User: The target is a type IV Mrr restriction endonuclease domain-containing protein from a marine sediment metagenome.

Target sequence, possibly a single domain: MNANRDKGHRFELKIINELKEQGFNAVSSRSESKSMDDKGVDIISDYPFFIQCKNTIRLPEPYKIFMKMPPDKPPIIIWTKNYKEDLVILRKEKSP

Starting nanobody, numbered sequentially: QVQLQESGGGLVQPGGSLRLSCAASGSSVSGLNMGWYRQAPGKQRELVAAILSGGTASYADSVKGRFTISRDNAKNTVYLQMNSLKPEDTAVYYCTASDIIRRRGYWGQGTQVTVSS

Folding the sequences together gives this model.
């Protein structure tokens, strides 16, 4: 169990660092906000999306995950499978 | 490389209005997510409004119903219309452009908004 937890933590830190490199604030919700962590927001940030980070073999369930996340910003999932290329799962914007 | 320049800030009385503009140069913003952030002295910077590349807008609770973000991709510009201004809206306002796919973020230098009698 420690290896899977360590992979999840390292992936989350990678995304936090990427946001910081772009000039945004970012910290883990695990240490900063239990309320946001419980809603599936993994990174506390002024980035314009709510972010859940997944490093899992199975595909995330995006409809269930998005339903739980707060409505104030659009949600995204950043997913990797064993540190393969990251994928971003987000809602399609409405047609103009 | 994208450069962002804000304008339209100033001093305004409570209840007044201002329109901020953010002009981009260097490349097109049409594929970018744009945003307005603000920072008051001694406070953390906060997201005020964001508008996605497809036009979907989101707002902080403190400004909902008073502020409107919009974009004009042909002019490479994003706007923030600020109505019913309050003293707590006093801050430096920053424009941002970001690309979640390419992991790039750009920031303007900021424009001061002061709401005071």
């Amino acid at each position: 169990m420690n290896a899977n937890r360590d992979k999840g933590h390292r992936f989350e830190l990678k995304i936090i660092n990427e946001l910081k490199e772009q000039g945004f604030n970012a910290v883990s919700s695990r240490s900063e906000s239990k309320s946001m962590d419980d809603k599936g927001v993994d990174i506390i940030s002024d980035y314009p999306f709510f972010i859940q980070c997944k490093n899992t073999i199975r595909l995330p369930e995006p409809y269930k995950i998005f339903m739980k996340m707060p409505p104030d910003k659009p949600p995204i999932i950043i997913w990797t499978k064993n540190y393969k290329e990251d994928l971003v799962i987000l809602r399609k914007e409405k047609s103009p | 490389q994208v450069q962002l320049q804000e304008s339209g800030g100033g001093l305004v009385q409570p209840g007044g209005s201002l329109r901020l503009s953010c002009a981009a140069s260097g490349s097109s913003v049409s594929g970018l997510n744009m945003g307005w952030y603000r920072q008051a002295p001694g406070k953390q910077r906060e997201l005020v409004a964001a508008i996605l590349s497809g036009g979907t807008a989101s707002y902080a609770d403190s400004v909902k119903g008073r502020f409107t973000i919009s974009r004009d991709n042909a002019k490479n510009t994003v706007y923030l219309q600020m109505n019913s201004l309050k003293p707590e809206d006093t801050a430096v306002y920053y424009c941002t452009a970001s690309d979640i796919i390419r992991r790039r973020g750009y920031w303007g230098q900021g424009t001061q908004v002061t709401v005071s009698s």

Reply: All structures and changes in binding described here are computed predictions, not measurements.

User: What happens with R to G at position 104 and G to E at position 105, in the nanobody's CDR3?

Reply: The pair is predicted to diminish binding sharply. Both original residues only graze the target's Q22, and the candidate has no reliable placement on the target. Those faint contacts don't explain so large a loss.

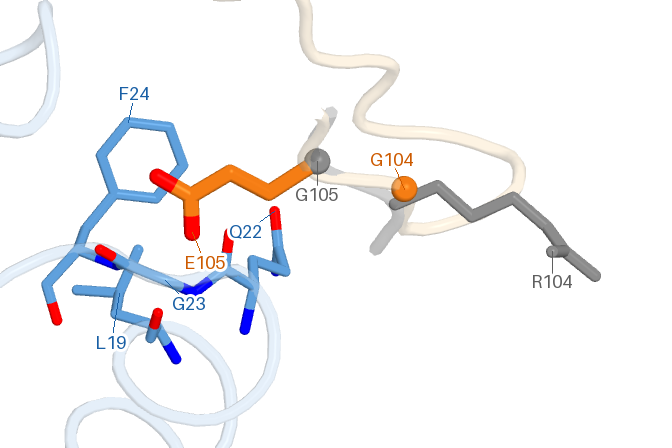
R to G at 104 and G to E at 105, overlaid on the earlier pose near target L19, Q22, G23 and F24, with old side chains gray, new ones orange and target residues blue. These views use one predicted model apiece and draw its polar contacts as dashes; the description keeps to bonds found in a majority of the models.

User: What about L to P at position 52 and G to A at position 55, in CDR2?

Reply: Predicted affinity is about the same, so the starting design stays. L52 lies against target F49, P74 and E93, whereas proline reaches only F49. A55 picks up P74, which may offset that loss and two lost hydrogen bonds to E93.

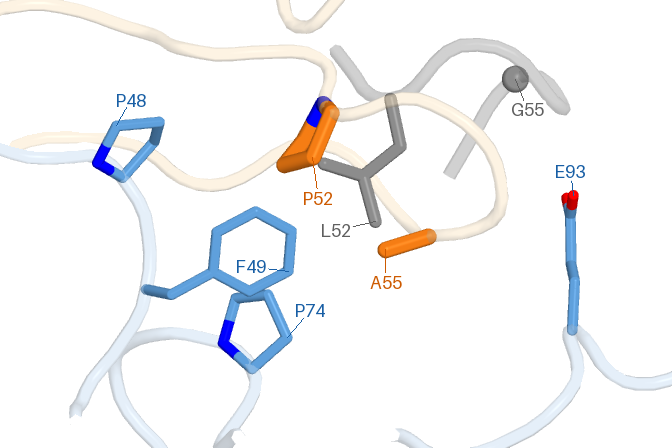
L to P at 52 and G to A at 55, with target P48, F49, P74 and E93.

User: And D to L at position 99 with R to E at position 103, in CDR3?

Reply: Predicted affinity is far lower, and the bound arrangement becomes uncertain. D99 has little target contact, but R103 forms salt bridges with the target's E18 and D86. A glutamate facing those acids would plausibly be repelled, though the leucine could also contribute.

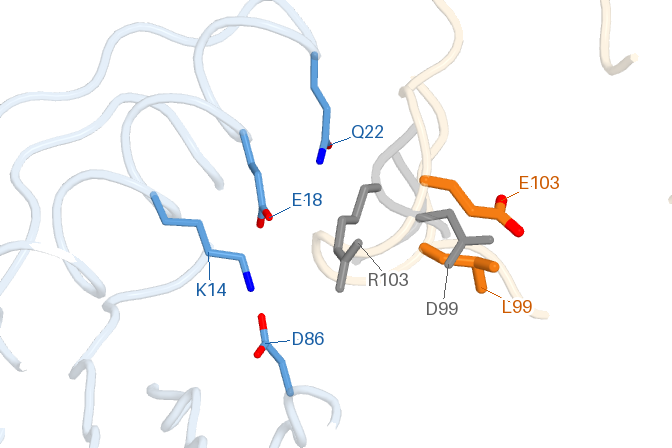
R to E at 103 and D to L at 99, with target K14, E18, Q22 and D86.

User: How does N to V at position 33 in CDR1 fare with I to L at position 100 in CDR3?

Reply: Together they are predicted to boost binding greatly, making this the best design so far. N33 touches target F49, while valine adds P48. L100 keeps isoleucine's contacts with target Y47 and I76 and adds F49 and V88. Both seem to cover this hydrophobic patch more fully, and the nanobody's S53 also gains a hydrogen bond to E93. Neither mutation can be credited alone.

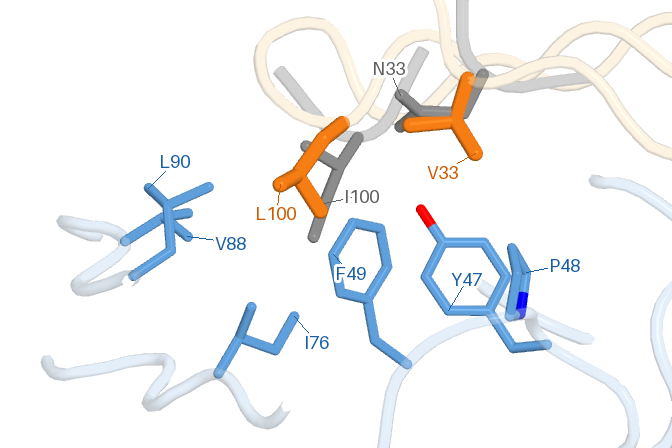
I to L at 100 and N to V at 33, with target Y47, P48, F49, I76, V88 and L90.

User: From that design, what about V to L at position 33 and L to I at position 52?

Reply: This candidate is predicted to diminish binding severely. L33 adds target Y47 to valine's contacts, but I52 loses E93, and the nanobody's L100 comes off F49. S53 and G54 in CDR2 also lose their hydrogen bonds to E93. Side-chain shape may matter here as much as hydrophobicity.

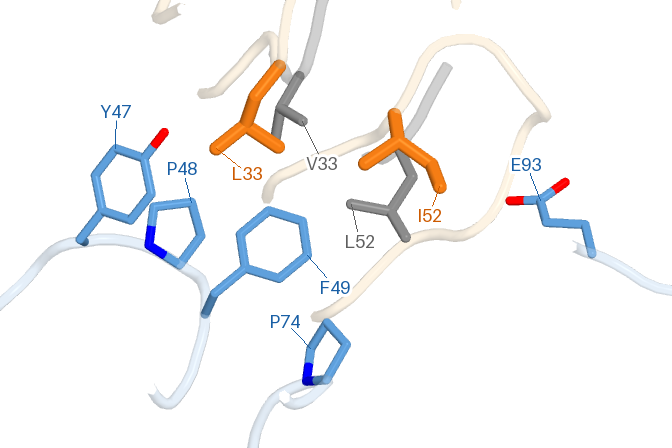
V to L at 33 and L to I at 52, with target Y47, P48, F49, P74 and E93.

User: What comes of G to Y at position 55 and L to Q at position 100?

Reply: Predicted affinity drops a long way. Q100 trades leucine's packing against target Y47, F49, I76 and V88 for a hydrogen bond to Y47, probably a poor exchange on a greasy surface. Y55 rests against target E93 but lacks glycine's backbone hydrogen bond, and the nanobody's S53 and T56 each lose a bond to E93 too.

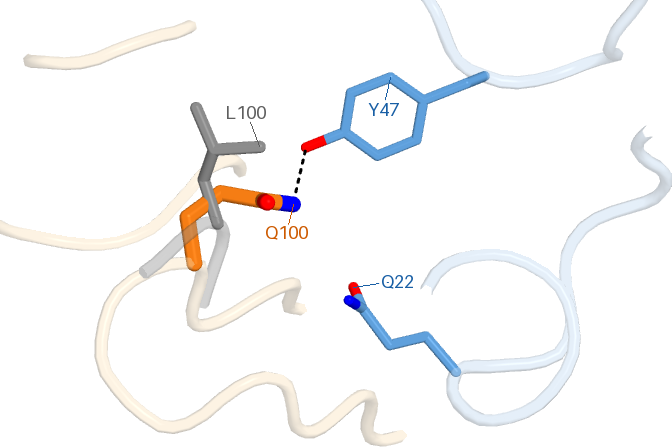
L to Q at 100, with the earlier binder overlaid on the new pose, near target Q22 and Y47.

User: And G to E at position 55 with R to K at position 104?

Reply: The pair is predicted to diminish binding substantially. E55 keeps the backbone hydrogen bond to target E93 but brings a like charge beside it, which may be why the nanobody's L52 and S53 lose contact there. K104, like arginine, only brushes target Q22.

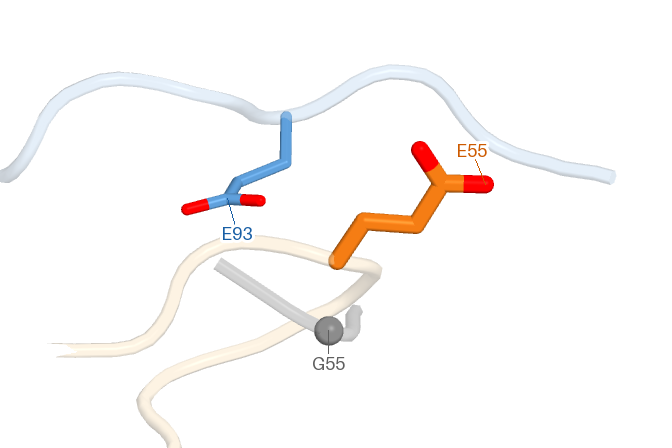
G to E at 55, with target E93.

User: What about L to M at position 52 and S to G at position 58, both in CDR2?

Reply: Predicted affinity is much lower. Methionine keeps leucine's contacts with target F49 and E93, glycine gives up serine's faint ones with D72 and P74, and the nanobody's V33 leaves P48. These small shifts don't account for the size of the drop.

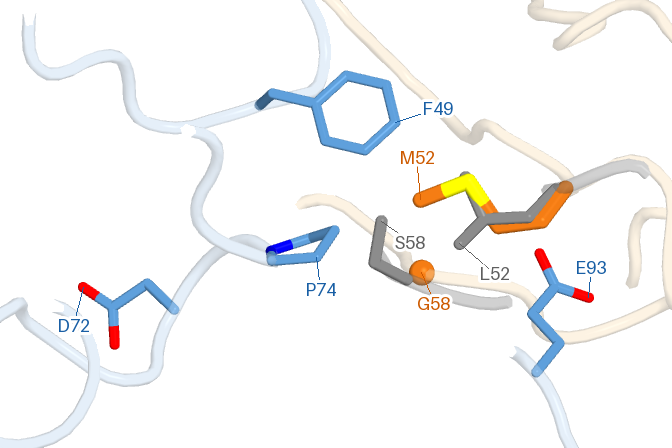
L to M at 52 and S to G at 58, with target F49, D72, P74 and E93.

User: How about L to I at position 52 with R to Q at position 104?

Reply: A large fall in affinity is predicted. I52 again keeps target F49 but loses E93, and the nanobody's G55 loses its backbone bond to E93. Q104 stays at the fringe of target Q22. Isoleucine's branching near the backbone may unsettle CDR2, though it never appears without another mutation.

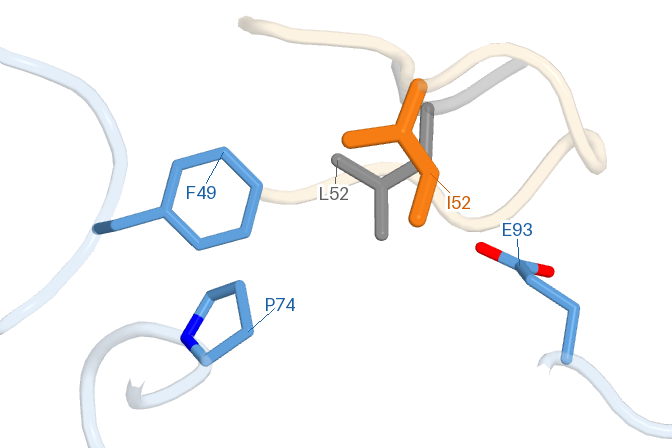
L to I at 52, with target F49, P74 and E93.

User: What follows from A to D at position 50 in CDR2 and L to Y at position 100?

Reply: These are predicted to diminish binding heavily, leaving no dependable model of the complex. A50 sits against target P48, and L100 against the patch around Y47 and F49. Burying a charge at the first site or fitting a bulky ring into the second could each be costly.

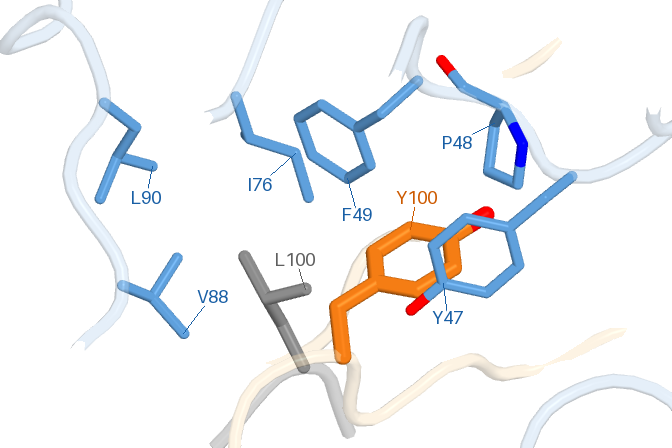
L to Y at 100, overlaid on the earlier pose, with target Y47, P48, F49, I76, V88 and L90.

User: And G to H at position 54 in CDR2 with G to L at position 105 in CDR3?

Reply: Predicted affinity is far lower, with no clear docking position. G54 makes a backbone hydrogen bond to target E93, and G105 skims Q22. Large side chains might crowd either site or alter the loop's shape, but the cause is unresolved.

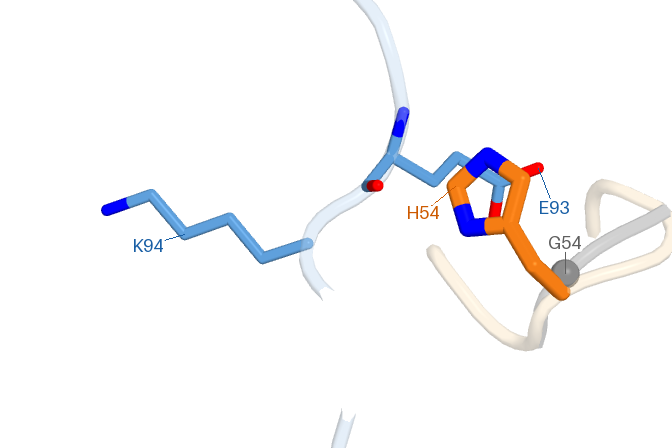
G to H at 54, overlaid on the earlier pose, with target E93 and K94.

User: What about V to Q at position 33 and T to H at position 56 in CDR2?

Reply: The combination is predicted to diminish binding greatly. Q33 keeps target F49 but loses P48. H56 touches target E93 without either of threonine's hydrogen bonds, and the nanobody's G54 and G55 lose theirs as well. Dismantling this network around the glutamate is a likely contributor.

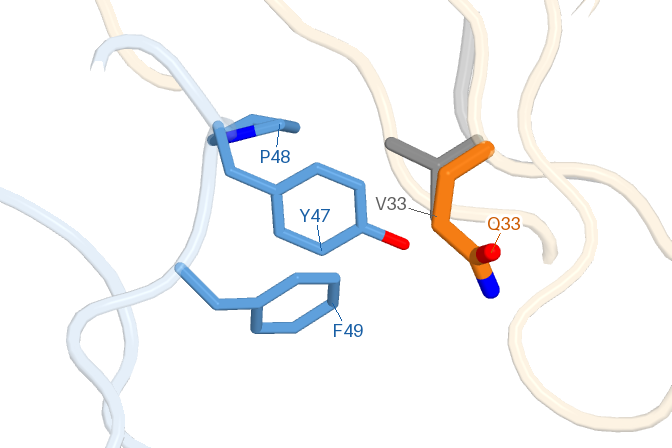
V to Q at 33, with target Y47, P48 and F49.

User: How do S to G at position 98 and R to L at position 104 fare, in CDR3?

Reply: Predicted affinity falls steeply, and the candidate's placement is unreliable. Glycine removes the hydroxyl of S98, which is hydrogen-bonded to target Y47, and may loosen the loop. R104 hardly meets target Q22, so contacts say little about its share.

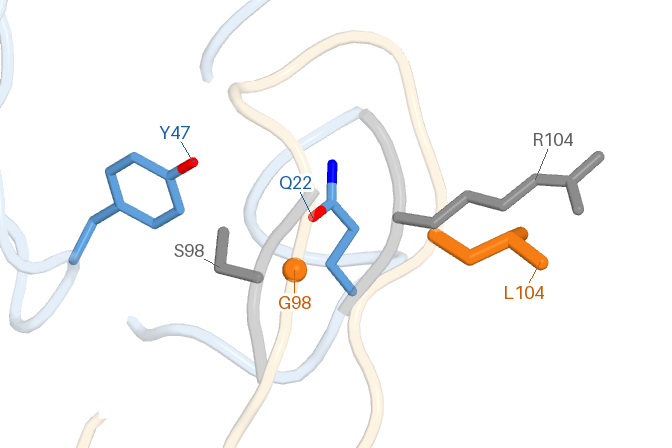
S to G at 98 and R to L at 104, with target Q22 and Y47.

User: What about R to N at position 103 and G to A at position 105?

Reply: The pair is predicted to boost binding and becomes the best design so far. N103 gives up arginine's salt bridges with target E18 and D86 and its contact with I78, instead hydrogen-bonding to E18 and Q22 on the target's helix. A105 adds a methyl group against target F24, where glycine only grazes Q22. Either could supply the gain, and the salt bridges appear dispensable.

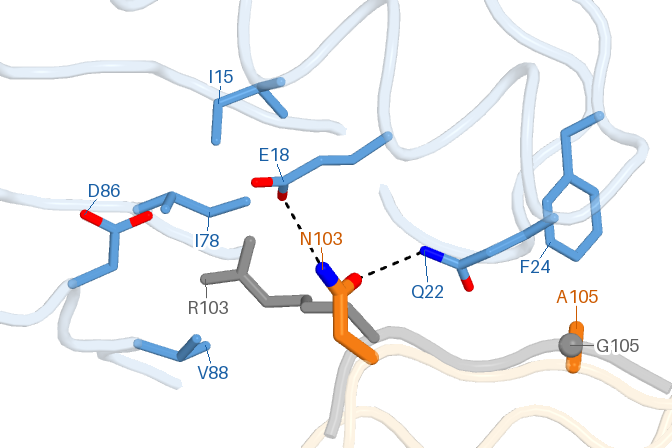
R to N at 103 and G to A at 105, with target I15, E18, Q22, F24, I78, D86 and V88.

User: From there, what about Y to W at position 59 in CDR2 and A to T at position 105?

Reply: Predicted affinity is essentially unchanged, so neither mutation is kept. Either ring at 59 makes only slight contact with target D72. T105 retains F24 and adds a hydrogen bond to Q22, but the nanobody's L100 loses target Y47 and V88, perhaps cancelling the benefit.

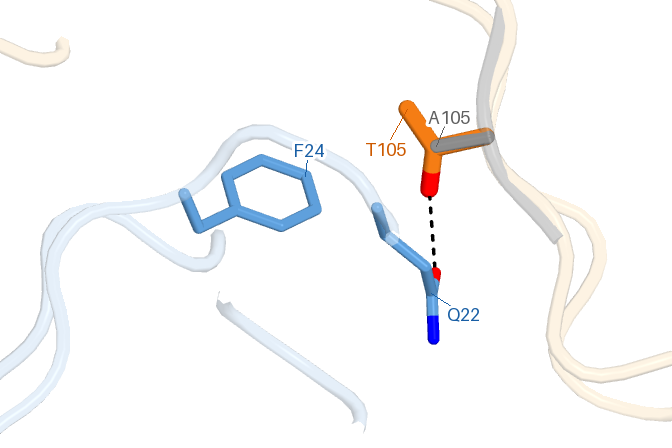
A to T at 105, with target Q22 and F24.

User: And S to P at position 53 in CDR2 with S to I at position 98?

Reply: Predicted affinity is higher, and both mutations are kept. S98 by now only brushes target F24, Y47 and P48, whereas isoleucine packs against all three, and the nanobody's T96 also reaches F24. P53 forfeits serine's hydrogen bond to target E93. Filling the space among the rings plausibly outweighs that loss, though proline might also help by stiffening CDR2.

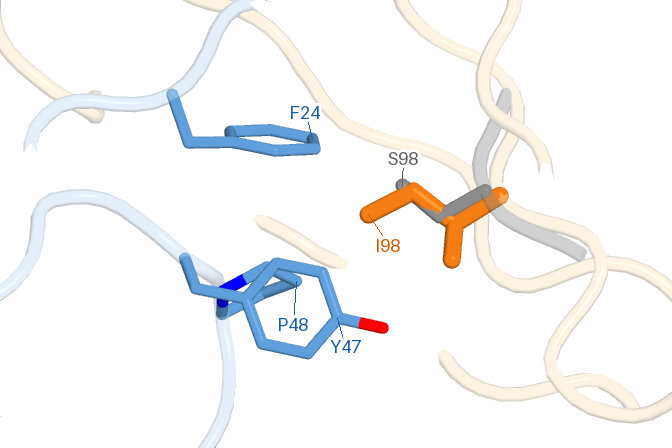
S to I at 98, with target F24, Y47 and P48.

User: Which design is best overall?

Reply: The one with V33, P53, I98, L100, N103 and A105. Its predicted affinity is far higher than the starting design's, and its interface is modelled with confidence.

Its sequence is: QVQLQESGGGLVQPGGSLRLSCAASGSSVSGLVMGWYRQAPGKQRELVAAILPGGTASYADSVKGRFTISRDNAKNTVYLQMNSLKPEDTAVYYCTAIDLIRNRAYWGQGTQVTVSS

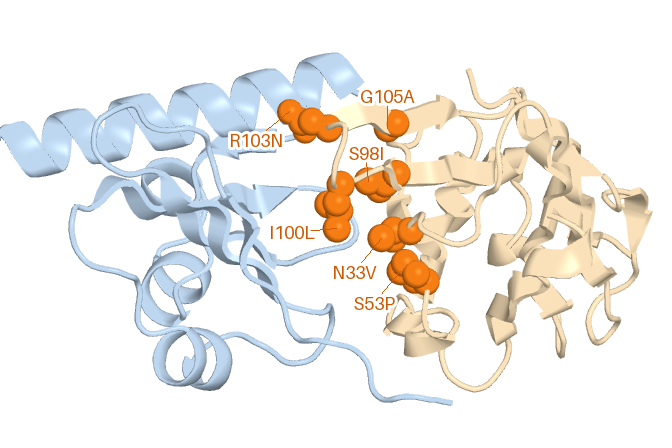
The final complex, with the target pale blue, the nanobody pale orange and side chains that differ from the start as orange spheres.

User: What does this target want from a binder?

Reply: The predictions favor small to medium hydrophobic side chains over the target's F24, Y47, P48 and F49. The nanobody's V33, L52 and L100 meet F49, L47 and A50 meet P48, I98 spans F24, Y47 and P48, and A105 rests on F24.

Around that core, they favor a compact CDR2, with G54, G55 and T56 hydrogen-bonding to target E93, and a neutral polar side chain such as N103 facing E18 and Q22. The nanobody's Y37, R45 and W107, never varied, hold target Q22 to F24 and D46 through packing, hydrogen bonds and a salt bridge.

Because mutations come in pairs, the cautions are inferences. The predictions disfavor acids at nanobody positions 50, 55 and 103, large side chains at 54 to 56, glutamine at 33 or 100, tyrosine at 100, and isoleucine or methionine at 52. They also favor keeping R104: every candidate replacing it has far lower predicted affinity, although its contacts don't reveal why.